Editing a nanobody against ketohydroxyglutarate aldolase

The target is ketohydroxyglutarate aldolase from Actinopolyspora: MSDRIVVTLDDEGAADIASVSEELRRTGMHVDQVLEELGVITGSLGQADFAGLRGIRGIASVDTEETFGIP

The starting nanobody, numbered sequentially along its chain: EVQLVESGGGLVQPGGSLRLSCAASGFNGDIPIMAWFRQAPGKEREFVAESRSGRPIKYGASVVGRFTMSRDDSKNTVYLQMNSLRAEDTAVYYCAALVRFPNGPNSLYWGQGTLVTVSS

This is the structural model for those sequences.
Amino acid sequence: MSDRIVVTLDDEGAADIASVSEELRRTGMHVDQVLEELGVITGSLGQADFAGLRGIRGIASVDTEETFGIP
Amino acid sequence: EVQLVESGGGLVQPGGSLRLSCAASGFNGDIPIMAWFRQAPGKEREFVAESRSGRPIKYGASVVGRFTMSRDDSKNTVYLQMNSLRAEDTAVYYCAALVRFPNGPNSLYWGQGTLVTVSS
Repeated sequence: MSDRIVVTLDDEGAADIASVSEELRRTGMHVDQVLEELGVITGSLGQADFAGLRGIRGIASVDTEETFGIP
Repeated sequence: EVQLVESGGGLVQPGGSLRLSCAASGFNGDIPIMAWFRQAPGKEREFVAESRSGRPIKYGASVVGRFTMSRDDSKNTVYLQMNSLRAEDTAVYYCAALVRFPNGPNSLYWGQGTLVTVSS
């Protein structure tokens, strides 16, 4: 089972979610969904690590996904 | 355990109306963000409406002027009033909740969905 993660953005990151998404991918994350209206990006850790992702400007938190159900 | 339960879907003719409900239960605290999304077969999920505490309701461009979202904080329930329905509004409608605690994990929760079919 791959590590599903949820990246929650602060107000600055949510205002520029496209740039944050690009930086997450550059850092090695596999981005599956960009839910800009919720200020959330979901996906899997890929080649990245939590410390690297958490260091990106505009990120409030990075957590493992613990939700049930869909996408 | 957190649950979101959607209801109110069904079959309706073009031009008709439906009201969807989403009741949230099973958590301690406020739900700062509640939202409606929809997904038609073979299409990507589409934003419909979002309620953030202290902010005006935000709508997707395809539904603005026809759909109205409201929130009853005493019941942790949101509603979606859908008027002037069209065939392209046919989709499974999902309720979503983003729950955030200062020292806990963020959690994104989805309901199971309720089907709305607009057909003559």

All structures and binding outcomes here are computational estimates, and none has been measured.

1. Is the A35G, P105A, L108N variant worse at binding than the starting design? Prediction: yes, worse. The edits trim a side chain in CDR1, remove a rigid proline from CDR3 and make a greasy CDR3 position polar. Neither design has a reliable placement on the target, so contacts cannot explain the loss. The start remains the running best.

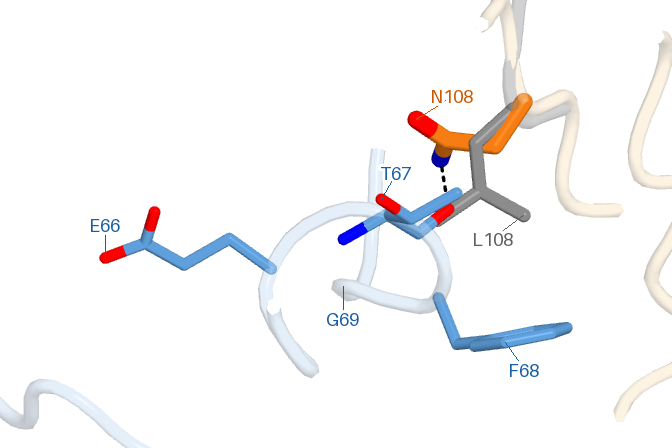
L108N near target Glu66, Thr67, Phe68 and Gly69 (blue), with the old side chain gray, the new one orange and the old binder overlaid on the new pose. Only one of the repeated predictions is pictured each time, with dashes for its possible hydrogen bonds; the text goes by what most predictions agree on, which may be fewer bonds.

2. Is it true that the R52K, L98H, L108V variant binds more poorly than the running best? Prediction: yes, it does. CDR2 keeps its positive charge, while two CDR3 leucines give way to a more polar histidine and a smaller valine. The binding geometry is still uncertain, leaving the cause open.

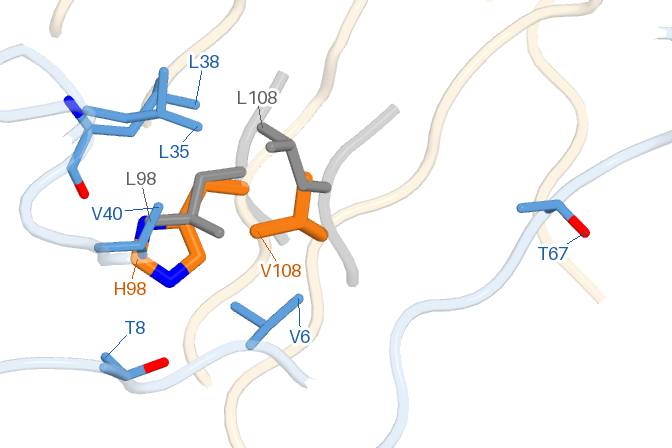
L108V and L98H with target Val6, Thr8, Leu35, Leu38 and Val40.

3. Could R100K, N106G and Y109F boost affinity for the target? Prediction: no, binding likely stays level. Within CDR3, Phe109 rests against target Glu66, Gly106 grazes target Asp63 and Thr64, and Lys100 finds no lasting partner. These contacts bring no clear advantage, and the edits are dropped.

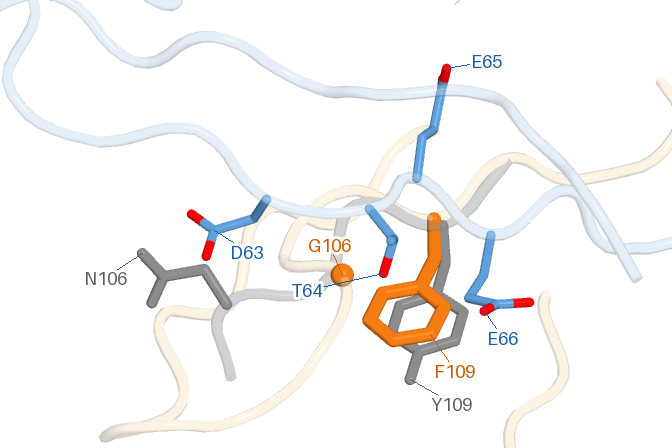
N106G and Y109F beside target Asp63 through Glu66, with the old binder overlaid on the new pose.

4. How does binding shift, if at all, with N28T, S107N and L108F? Prediction: it shifts sharply upward, and this becomes the running best. The nanobody now has a defined pose. In CDR3, Phe108 lies against target Val6, Leu35, Leu38, Val40 and Thr42, while Asn107 meets target Glu65. Thr28 in CDR1 makes no stable contact. A broad aromatic ring suits that mostly hydrophobic patch and plausibly helps, though the edits arrive together and none can take sole credit.

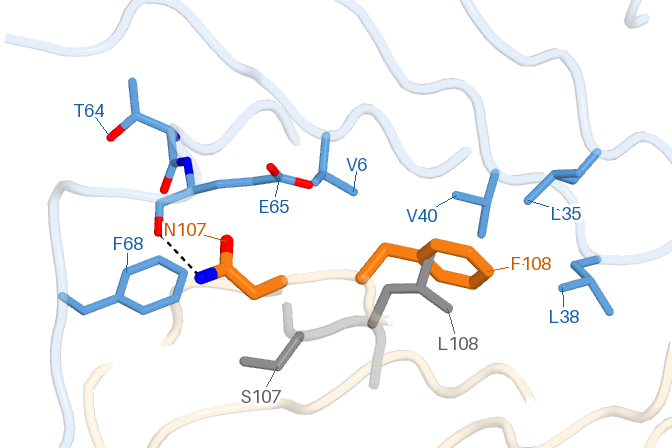
L108F and S107N with target Val6, Leu35, Leu38, Val40 and Glu65.

5. Is complex formation favored or disfavored by I33V, F101Y and Y109W? Prediction: disfavored. Trp109 in CDR3 gains contact with target Glu66 and Phe68, and binder Asn106 also reaches Glu66. Binder Val33 only brushes target Leu38, and binder Tyr101 stays unengaged. However, the pose moves, breaking the salt bridge from binder Arg55 to target Asp11 and parting binder Leu98 and Pro105 from target Thr8 and Asp63. Those losses seem to outweigh the gains.

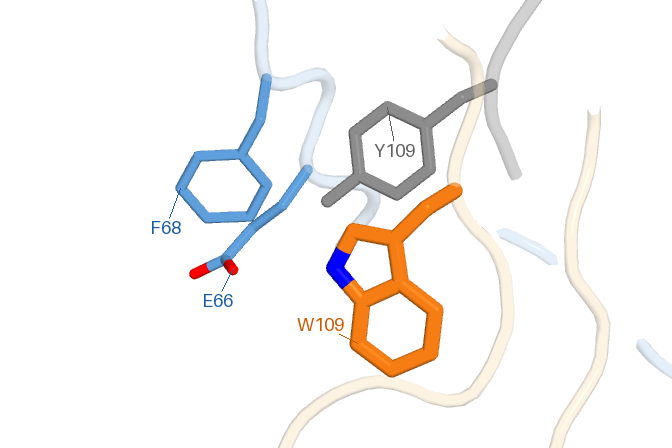
Y109W beside target Glu66 and Phe68.

6. If the L98Q, N107Q variant were built, would it beat the running best? Prediction: probably not; it would fall far short. In CDR3, Leu98 sits against target Thr8 and Asn107 against target Glu65. Making the first polar and lengthening the second leaves no dependable pose, and either edit could be responsible.

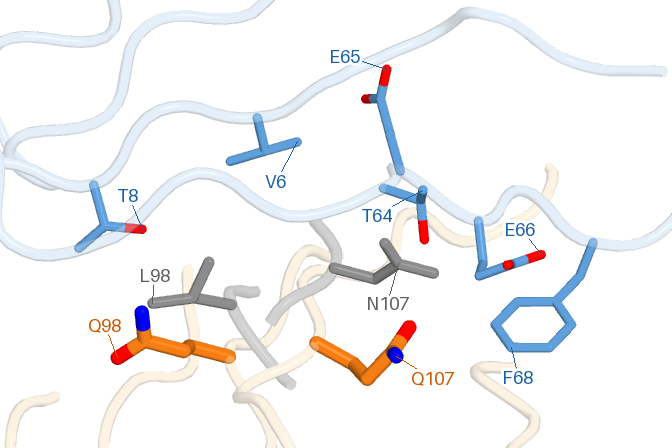
N107Q and L98Q with target Val6, Thr8, Thr64, Glu65 and Glu66.

7. Is the E50W, Y109R variant worse at binding than the running best? Prediction: yes, much worse. Glu50 in CDR2 touches target Leu38, whereas Tyr109 in CDR3 has no regular partner. The variant cannot be placed reliably. Tryptophan may crowd the space around Leu38, although the added charge at binder position 109 could also matter.

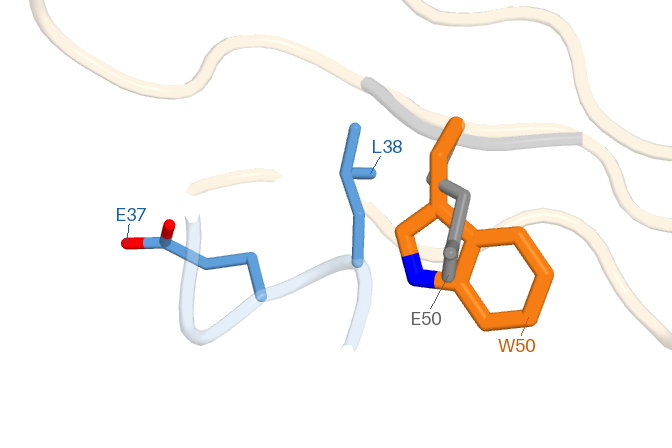
E50W near target Glu37 and Leu38, with the variant overlaid on the earlier pose.

8. Is it true that the K58R variant binds more poorly than the running best? Prediction: yes, by a wide margin. Lys58 in CDR2 donates a hydrogen bond to the backbone of target Glu37. Arginine has the same charge and could make the same bond, yet the pose becomes uncertain. The contacts do not explain so large a drop.

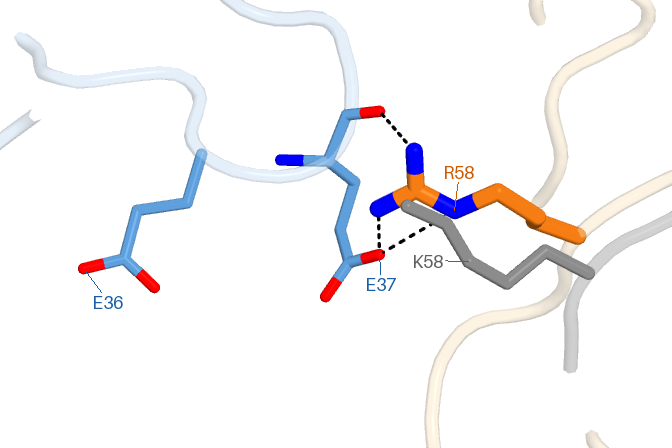
K58R beside target Glu36 and Glu37.

9. Could S53P strengthen the nanobody's hold on the target? Prediction: no, it likely weakens binding greatly. Ser53 in CDR2 has no consistent target contact, but with proline there the complex loses its defined arrangement. Proline restricts the backbone and removes an amide hydrogen, so it may distort the loop carrying binder Arg55.

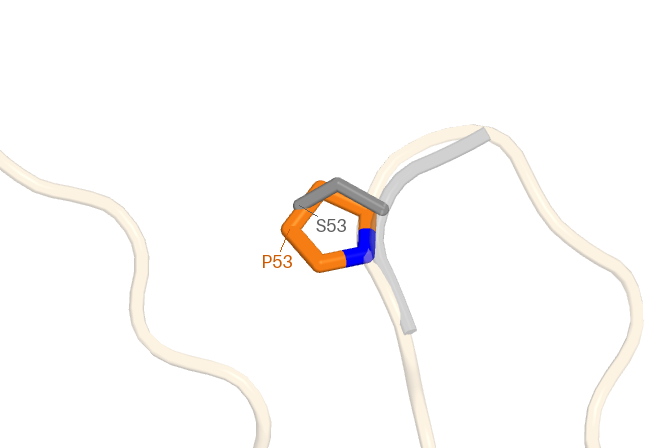
S53P, with the variant overlaid on the earlier pose and no target residue close enough to draw.

10. How does binding shift, if at all, when K58R is paired with P105A? Prediction: it shifts upward, and both edits are carried forward. Binder Arg58 keeps the bond to the backbone of target Glu37, and Ala105 in CDR3 leans on target Asp63 as proline does. Only P105A separates this from variant 8, so alanine helps at least when Arg58 is present. It may let CDR3 settle more comfortably against the target.

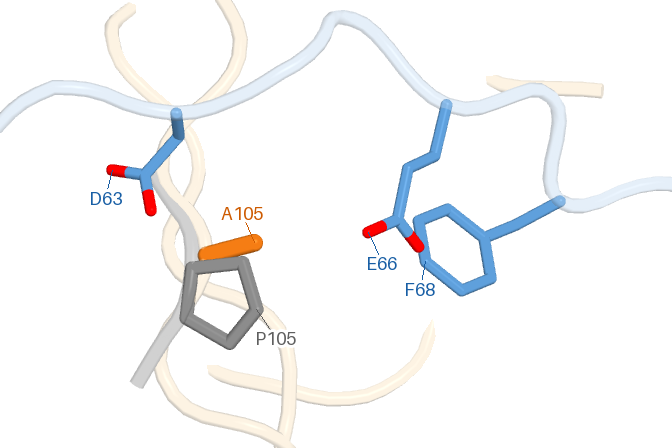
P105A with target Asp63, Glu66 and Phe68.

11. Is complex formation favored or disfavored by V99I? Prediction: favored, and the edit joins the running best. Neither valine nor isoleucine at this CDR3 position stays in touch with the target, so the contacts offer no explanation. The extra carbon might support the loop from within the nanobody.

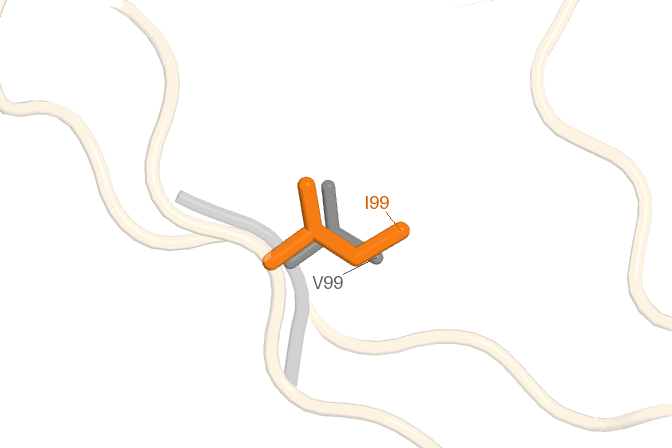
V99I, with no target residue near enough to show.

12. Would the E50R, N106Q variant, once built, bind better than the running best? Prediction: probably not; it would trail far behind. Locally, the edits look harmless. Binder Arg50 still meets target Leu38 and adds a hydrogen bond to the backbone of target Glu37. Binder Gln106 bonds to target Ser61 and Asp63, as Asn106 does, though Asn106 reaches Asp63 through its own backbone. Elsewhere, binder Arg52 loses its bond to the backbone of target Leu38, and binder Phe101 and Ala105 leave target Phe68 and Asp63. The longer side chains, or the reversed charge at position 50, may displace their neighbors.

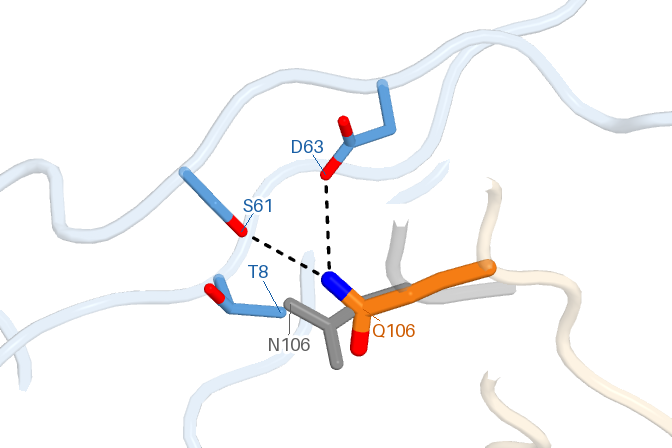
N106Q with target Thr8, Ser61 and Asp63.

13. Is the R58K variant worse at binding than the running best? Prediction: no, they are comparable, and Arg58 stays. Both side chains bond to the backbone of target Glu37. This suggests that the gain in variant 10 owes more to Ala105. Set beside variant 8, it also shows how much the same swap can depend on the surrounding sequence.

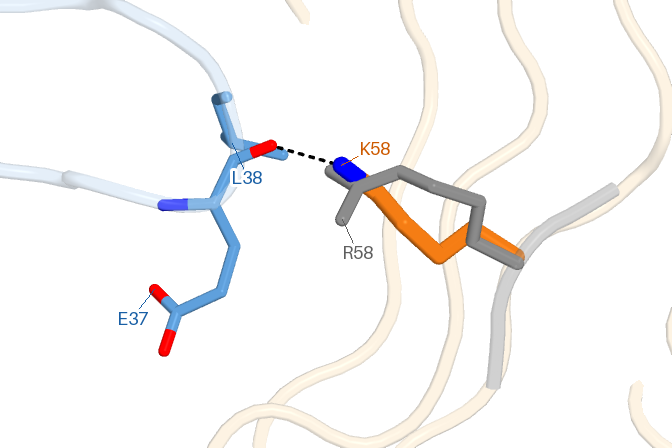
R58K beside target Glu37 and Leu38.

14. Is it true that the G104K variant binds more weakly than the running best? Prediction: yes, far more weakly. Gly104 in CDR3 only skims target Asp63, and lysine might seem a natural partner for that acid. Instead, no trustworthy pose emerges. The loop may need glycine's small size or its freedom to adopt unusual backbone angles.

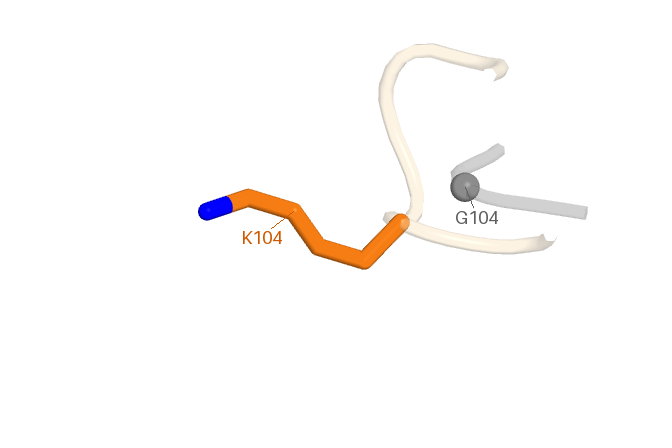
G104K, with no target residue within drawing range.

15. Could E50Y, R58G and N106G raise affinity for the target? Prediction: no, they likely reduce it severely. All three edits replace working residues: binder Glu50 contacts target Leu38, binder Arg58 bonds to target Glu37, and binder Asn106 bonds to target Ser61 and Asp63. The glycines give up side-chain hydrogen bonding and tyrosine adds bulk, any of which could explain why the placement becomes unclear.

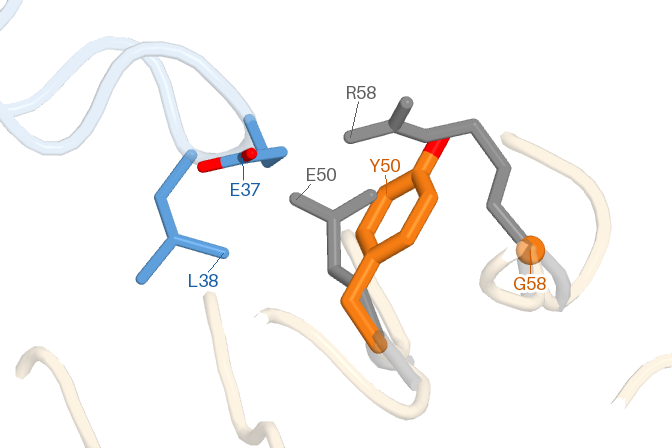
E50Y and R58G near target Glu37 and Leu38, with the variant overlaid on the earlier pose.

16. Is complex formation favored or disfavored by L98E and N107V? Prediction: strongly disfavored, with no settled pose. Glutamate puts a charge where binder Leu98 meets target Thr8. Valine removes the amide of binder Asn107, a residue that bonds to the backbone of target Thr64 and Glu66 and lies against Glu65 and Glu66. As in variant 6, the two positions change together, so their effects cannot be separated.

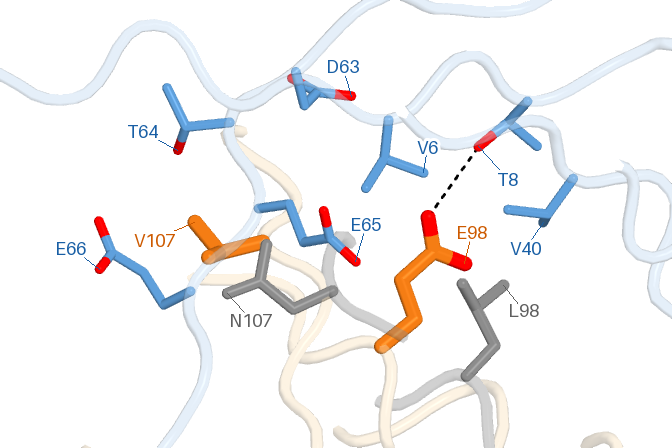
N107V and L98E with target Thr8, Thr64, Glu65 and Glu66.

17. If the I33L, A35L, R58S variant were made, would it outdo the running best? Prediction: probably not; it would bind far less well. Ile33 and Ala35 in CDR1 both nestle against target Leu38, and leucines may spoil that fit. Serine at binder position 58 is probably too short to reach the backbone of target Glu37. The variant has no reliable pose in which to check either idea.

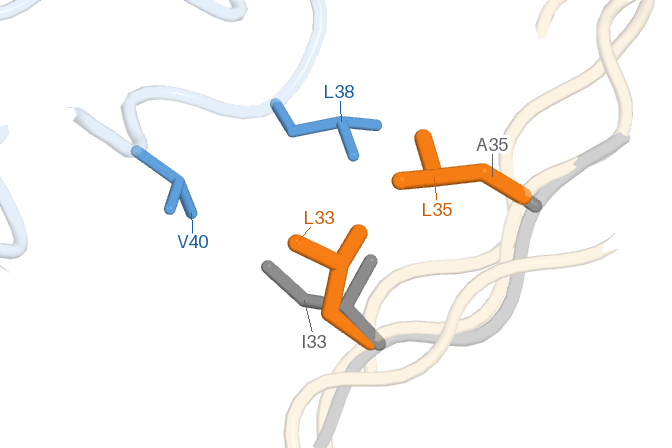
A35L and I33L near target Leu38 and Val40, with the variant overlaid on the earlier pose.

The best design overall is variant 11, which carries N28T, K58R, V99I, P105A, S107N and L108F. It is predicted to bind far better than the start, with moderate confidence in the modelled interface.

Its sequence: EVQLVESGGGLVQPGGSLRLSCAASGFTGDIPIMAWFRQAPGKEREFVAESRSGRPIRYGASVVGRFTMSRDDSKNTVYLQMNSLRAEDTAVYYCAALIRFPNGANNFYWGQGTLVTVSS

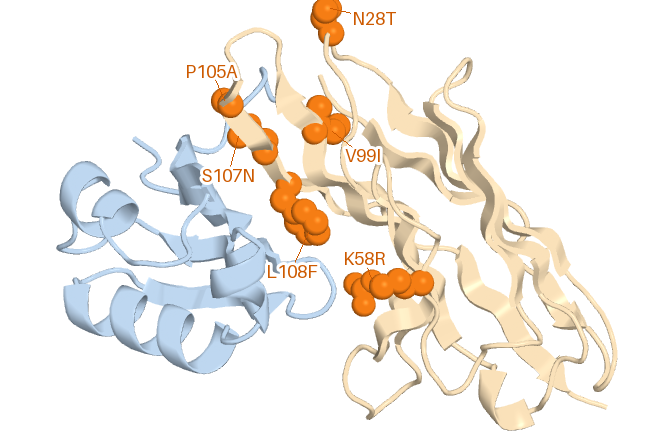
The whole final complex, with the target pale blue, the binder pale orange and side chains that differ from the start shown as orange spheres.

So what does this target want from a binder? The predictions favor covering its hydrophobic patch at Val6, Leu35, Leu38 and Val40 with an aromatic side chain, here binder Phe108. Target Leu38 is further enclosed by binder Ile33, Ala35, Phe37 and Glu50. Nearby, the nonpolar binder Leu98 covers target Thr8, and framework Trp110 meets target Leu35 and bonds to Gln33.

Around that core, they favor short amides in CDR3: Asn106 for target Ser61 and Asp63, and Asn107 for the backbone of target Thr64 and Glu66. In CDR2 they favor long basic side chains: Arg52 for the backbone of target Leu38, Arg55 for target Asp11, and arginine or lysine at 58 for the backbone of target Glu37. Loop shape also appears to count, with binder Ile99, Gly104 and Ala105 preferred.

The predictions argue against proline at binder position 53 and lysine at 104. Less certainly, because those edits come in groups, they also discourage extra bulk around target Leu38, polar residues at binder position 98 and new contacts that come at the expense of existing ones.